Substitutions in a nanobody against a dioxygenase ferredoxin subunit

The target is the bifunctional 3-phenylpropionate/cinnamic acid dioxygenase ferredoxin subunit from Chloroflexota.

Target sequence: MYQKIGHLNDFKNNQIVTYFYDDREILTVKIQDEIFAVDNICSHAEEQLCEGAVIENEIECPRHGARFNLKTGEATEGPALLPIDTFNIKMSDNGDILIES

Starting nanobody, numbered sequentially along its chain: DVQLVESGGGLVQPGGSLRLSCAYSGSVSSIRYMDWYRQAPGKERELVAGIARIYSTGADSTNYADSVKGRFTISRDSAKNTVYLQMNSLKPEDTAVYYCNARGYLNRKLRSYWGQGTQVTVSS

The two are predicted to dock like this:
Amino acid sequence: MYQKIGHLNDFKNNQIVTYFYDDREILTVKIQDEIFAVDNICSHAEEQLCEGAVIENEIECPRHGARFNLKTGEATEGPALLPIDTFNIKMSDNGDILIES
Amino acid sequence: DVQLVESGGGLVQPGGSLRLSCAYSGSVSSIRYMDWYRQAPGKERELVAGIARIYSTGADSTNYADSVKGRFTISRDSAKNTVYLQMNSLKPEDTAVYYCNARGYLNRKLRSYWGQGTQVTVSS
Repeated sequence: MYQKIGHLNDFKNNQIVTYFYDDREILTVKIQDEIFAVDNICSHAEEQLCEGAVIENEIECPRHGARFNLKTGEATEGPALLPIDTFNIKMSDNGDILIES
Repeated sequence: DVQLVESGGGLVQPGGSLRLSCAYSGSVSSIRYMDWYRQAPGKERELVAGIARIYSTGADSTNYADSVKGRFTISRDSAKNTVYLQMNSLKPEDTAVYYCNARGYLNRKLRSYWGQGTQVTVSS
């Protein structure tokens, strides 16, 4: 089941947008024509990933430089050991961003 | 709130084994990540092992610091609300206070909880 969480217009001036879903803060990142959704908590520290940097297809935590693949959630570099959760996203014809429950 | 209680530490000879337990209670459903850390005297607290439930599958993912990989195993018994650290082939450099950490969301805020620690001493 899919639920609307936002719209493509939210990314007009931002590559990174956050939404709340299921009592979580979801980091959404637009890279070209794709949107990726992951948990906004770094698995290594009490840091919000939305304050970090997007590097190619990865998000880098601002404090210790841990990196996570935005498609798979896997920790790819730095001190993080555990992956972050990923979420299935699709875009409707009218630009709605939908998240699978 | 989440409460964490570590147990299972003690004195053991080099090459020996110990199993640490971290019993968790309270707002259990809010927990996303559980880790074991350790801190030796005069050193910074370091991450040892972690376990997390994958949102999409409900399965656990685990990983370890290089210094303990192959010797330590983290596991979870959800029926007992307990995470374990099985420590084999212990070395003097494993001597430390071991802490359990839990992190997750409660009321849309990131929360981090720590136990009080359990001492592990590896000495002949």

All structures and binding outcomes described here are computational estimates, and none has been measured.

The first mutant, Y33S in the binder's CDR1, ranks worse than the starting nanobody, which remains the working design. Y33 rests against target S43, whereas the serine mutant cannot be placed reliably on the target. Serine keeps a hydroxyl but loses the ring, so it probably leaves a gap.

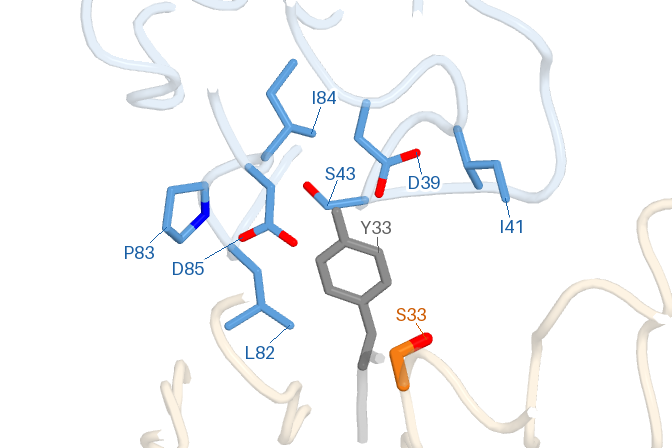
Y33S near target I41, S43, L82 and P83, with the old side chain in gray, the new one in orange and target residues in blue. Only one of the repeated predictions is pictured each time, with dashes for its possible hydrogen bonds; the text follows the consensus of the predictions, so the two can differ.

R32G, also in CDR1, is predicted to bind more weakly. Binder R32 lies against target R24, bringing two positive charges together, yet removing the side chain leaves no dependable model of the complex. Its packing may be worth more than the repulsion costs, or glycine may make the loop too flexible.

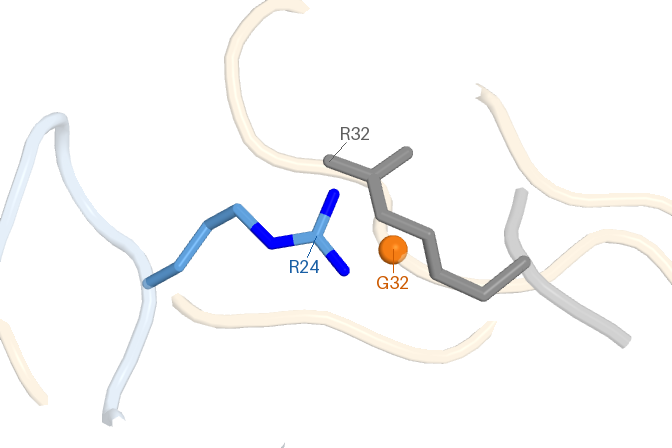
R32G beside target R24.

For Y105R in CDR3, the predicted effect is negative. The tyrosine covers target E25 and I41. Arginine could in principle pair with that glutamate, but the mutant's position is uncertain. A flat ring may suit this partly hydrophobic patch better than a charge close to target R24.

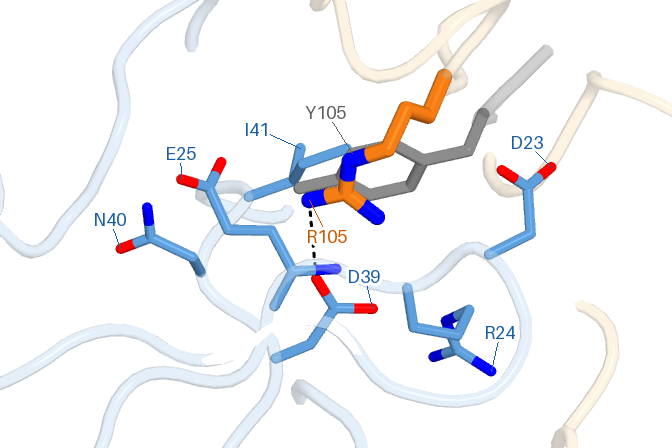
Y105R with target R24, E25, D39 and I41.

Y33R is expected to hurt. Arginine offers more bulk than serine in place of the ring that meets target S43, but again no convincing complex emerges. Together, the two substitutions suggest that this site favors an aromatic shape, which neither a hydroxyl nor length can replace.

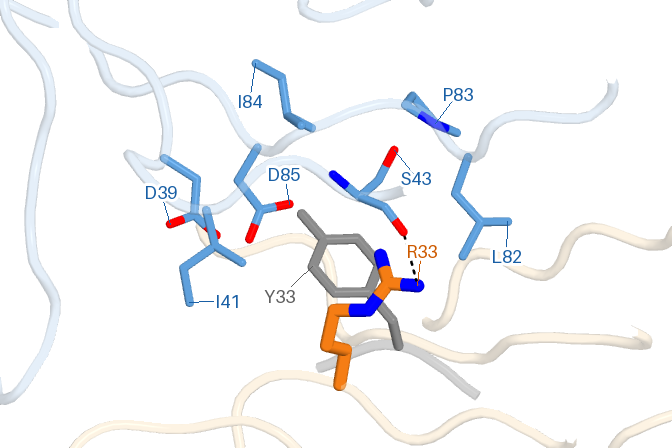
Y33R with target D39, S43, L82 and D85.

N107A in CDR3 ranks about the same and is not kept. Neither asparagine nor alanine makes a lasting contact with the target, so there is probably little to gain or lose by removing the amide.

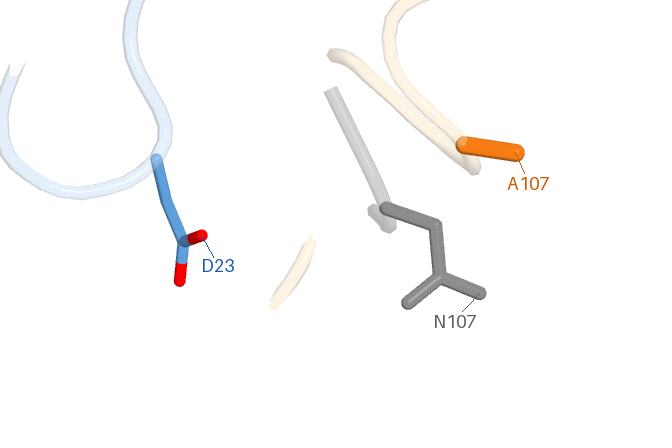
N107A near target D23.

G50N in CDR2 ranks worse. The glycine only grazes target L81 and L82, and the asparagine mutant has no well-defined placement. An added side chain may crowd these leucines, whose hydrocarbon side chains also offer an amide no hydrogen-bonding partner.

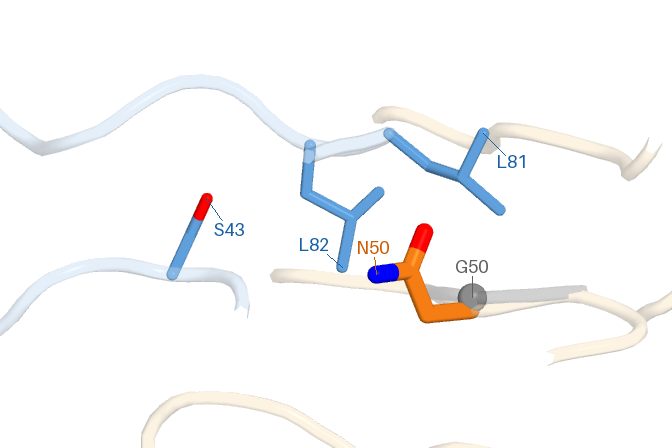
G50N laid onto the working design's pose, with target S43, L81 and L82.

With R103W in CDR3, the nanobody is predicted to bind more weakly. The arginine donates a hydrogen bond to the backbone of target S43 and lies along target E46. The mutant's contacts are uncertain, but a rigid indole is plausibly less able to reach that backbone than a flexible side chain with a polar tip.

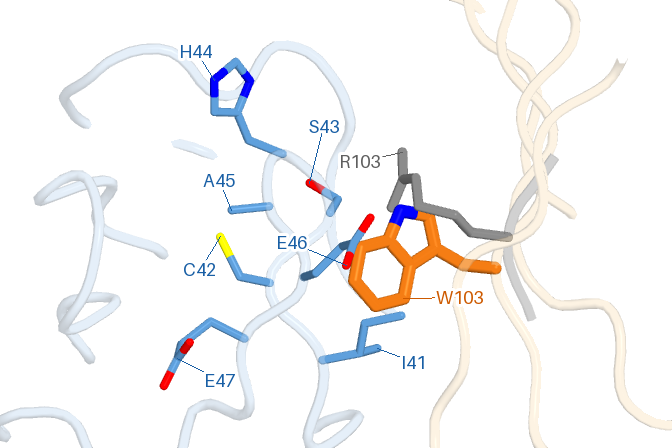
R103W with target C42, S43, H44 and E46.

The predicted effect of G50V is negative. Valine is a better chemical match than asparagine for target L81 and L82, which the glycine brushes, yet it too gives no reliable complex. This points toward limited room, or a backbone shape that needs glycine, more than toward polarity.

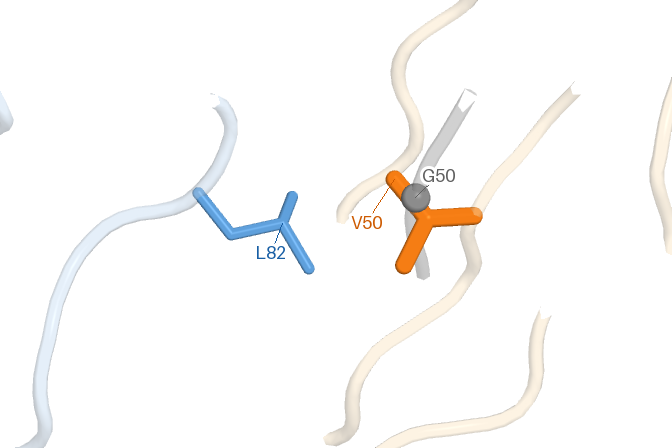
G50V beside target L82.

R108N in CDR3 leaves the ranking essentially unchanged. Asparagine sits against target F20 as arginine does, and binder Y33 gains a contact with target L82. The charge at position 108 thus seems dispensable, but with no clear benefit from the substitution, the working design keeps arginine.

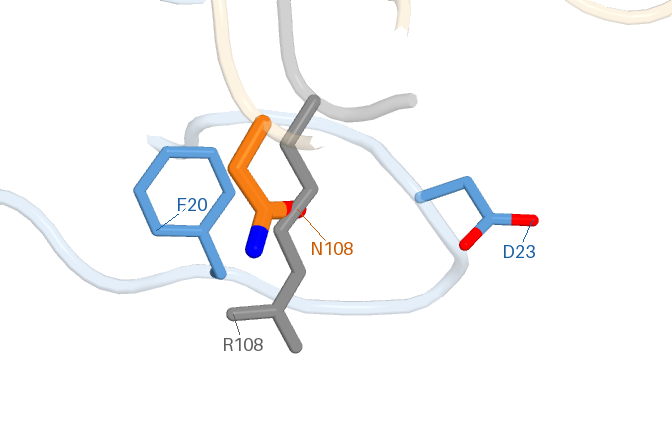
R108N with target F20 and D23.

R103N is expected to hurt. Asparagine can donate hydrogen bonds, but it is much shorter than arginine and may fall short of the backbone of target S43. The modelled complex is too uncertain to confirm this.

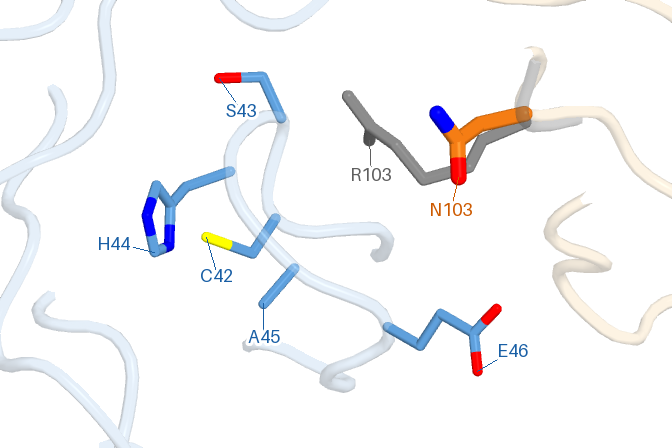
R103N laid onto the working design's pose, with target C42, S43 and E46.

S56K in CDR2 is predicted to bind more tightly. Serine has no consistent partner, whereas lysine forms hydrogen bonds with target T86 and N88 and rests against target T86 and F87. Its length appears to extend the interface, with the hydrocarbon stem supplying packing and the amine serving as a donor. This mutant becomes the working design.

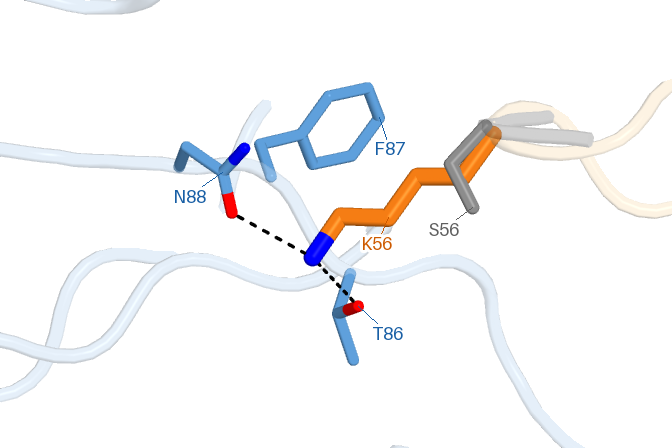
S56K with target T86, F87 and N88.

On this background, R103Q ranks about the same and is not carried forward. Arginine here bonds to the backbone of target C42 and S43, while glutamine bonds to that of target E46. Glutamine is one carbon longer than asparagine and more flexible than tryptophan, so the ability to bring a donor to this loop may matter more than charge.

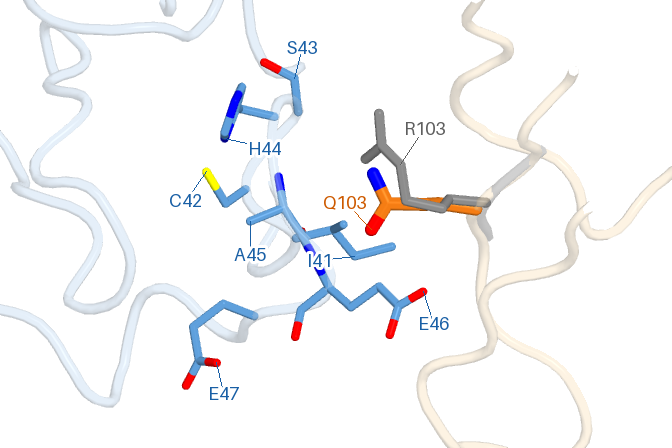
R103Q with target C42, S43 and E46.

G50F ranks far worse. A large ring replaces the glycine's glancing contact with target L81 and L82, and no trustworthy arrangement is found. Asparagine, valine and phenylalanine are all unfavorable, and the largest costs most, which fits a site with very little room.

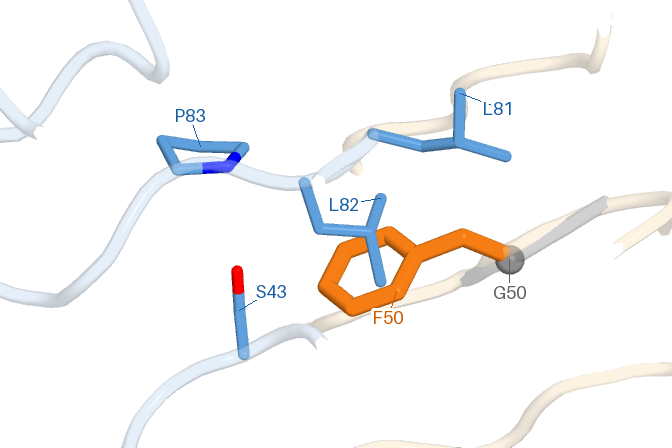
G50F laid onto the working design's pose, with target S43, L81, L82 and P83.

I54K in CDR2 is expected to help, and it joins S56K in the working design. Both isoleucine and lysine only skim target D85, and the contacts change elsewhere. Binder Y33 and A52 now meet target L82, and Y33 gains a hydrogen bond to the backbone of target P83. Meanwhile, binder R32 and Y33 lose their packing against target R24 and I41, respectively, and binder Y37 loses a hydrogen bond to the backbone of target H44. A positive charge may suit the nearby aspartate, but the direct contacts do not explain the gain.

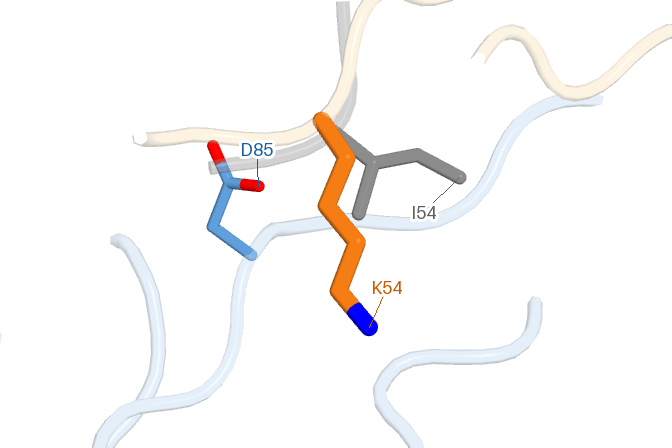
I54K beside target D85.

Y55M in CDR2 is predicted to bind much more weakly. The tyrosine nestles among target D22, R24, D85 and F87, forming hydrogen bonds to D22 through its side chain and to D85 through its backbone. The methionine mutant cannot be positioned with confidence. Lacking both ring and hydroxyl, it probably gives up much of this network.

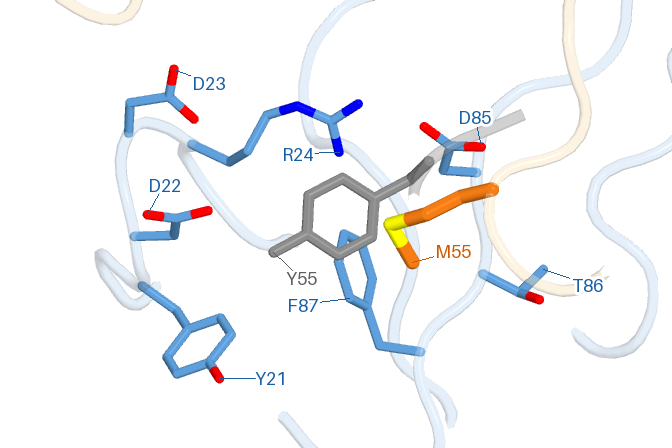
Y55M with target D22, R24, D85 and F87.

For Y55W, the predicted effect is strongly negative. Tryptophan keeps the backbone hydrogen bond to target D85 and lies against target Y21, R24, D85 and F87. However, the bond to target D22 is gone, and binder R108 loses contact with target R24. An aromatic ring alone therefore seems insufficient, and the site likely depends on tyrosine's hydroxyl, its particular size, or both.

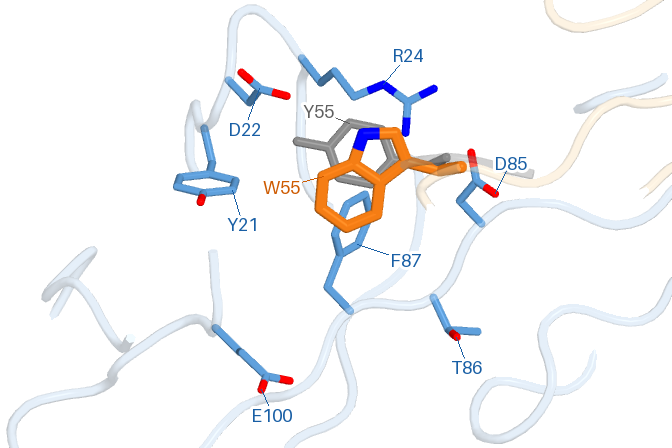
Y55W with target Y21, D22, R24, D85 and F87.

R32K ranks better and is kept. In the working design, R32 now forms a salt bridge with target D85 while staying near the positive charge of target R24. Lysine does the same, so the contacts leave the improvement unexplained. Its smaller charged group may fit more easily between the two, while keeping the reach that glycine lacks.

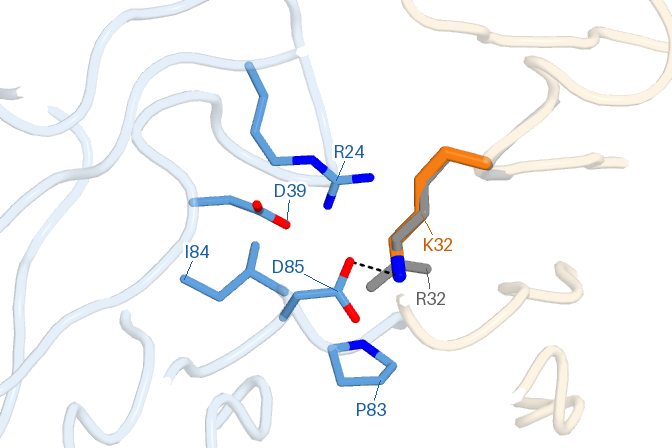
R32K with target R24, D39 and D85.

The best design overall carries R32K/I54K/S56K. It ranks far better than the starting nanobody, and its interface is predicted with moderate confidence.

Final sequence: DVQLVESGGGLVQPGGSLRLSCAYSGSVSSIKYMDWYRQAPGKERELVAGIARKYKTGADSTNYADSVKGRFTISRDSAKNTVYLQMNSLKPEDTAVYYCNARGYLNRKLRSYWGQGTQVTVSS

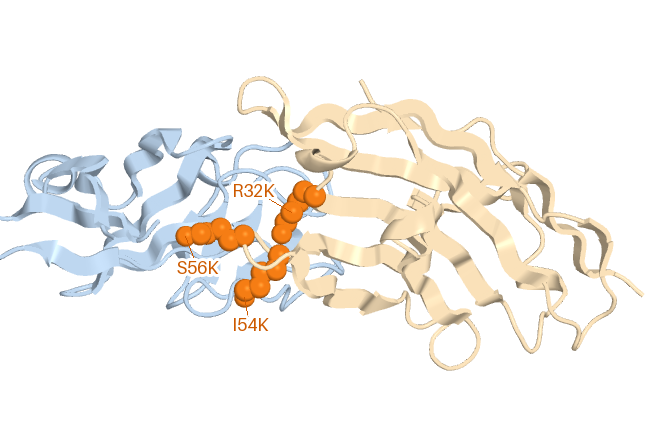
The final complex, with the target in pale blue, the binder in pale orange and the side chains of R32K/I54K/S56K as orange spheres.

Against this target, the predictions favor a binder anchored by tyrosine at 55, with its ring among target Y21, R24, D85 and F87 and its hydroxyl bonded to target D22. They also favor tyrosine at 33, against target S43 and L82, and at 105, which ends up against target R24. Position 103 appears to need a long, flexible hydrogen-bond donor, arginine or glutamine, for the target backbone between C42 and E46. Binder framework residues L47, S61 and N63 cover target L81 and P83, though no mutant tests their importance.

Lysine is favored at binder positions 32 and 54, near target D85, and at 56. The exact partner of K56 is less certain, since in the final model it bonds to the backbone of target S101 instead of to T86 and N88. Binder positions 107 and 108 tolerate the substitutions tried. The predictions argue against adding a side chain at 50, removing the one at 32, putting a short or bulky residue at 103, or replacing the tyrosines at 33, 55 and 105, with even another aromatic residue disfavored at 55.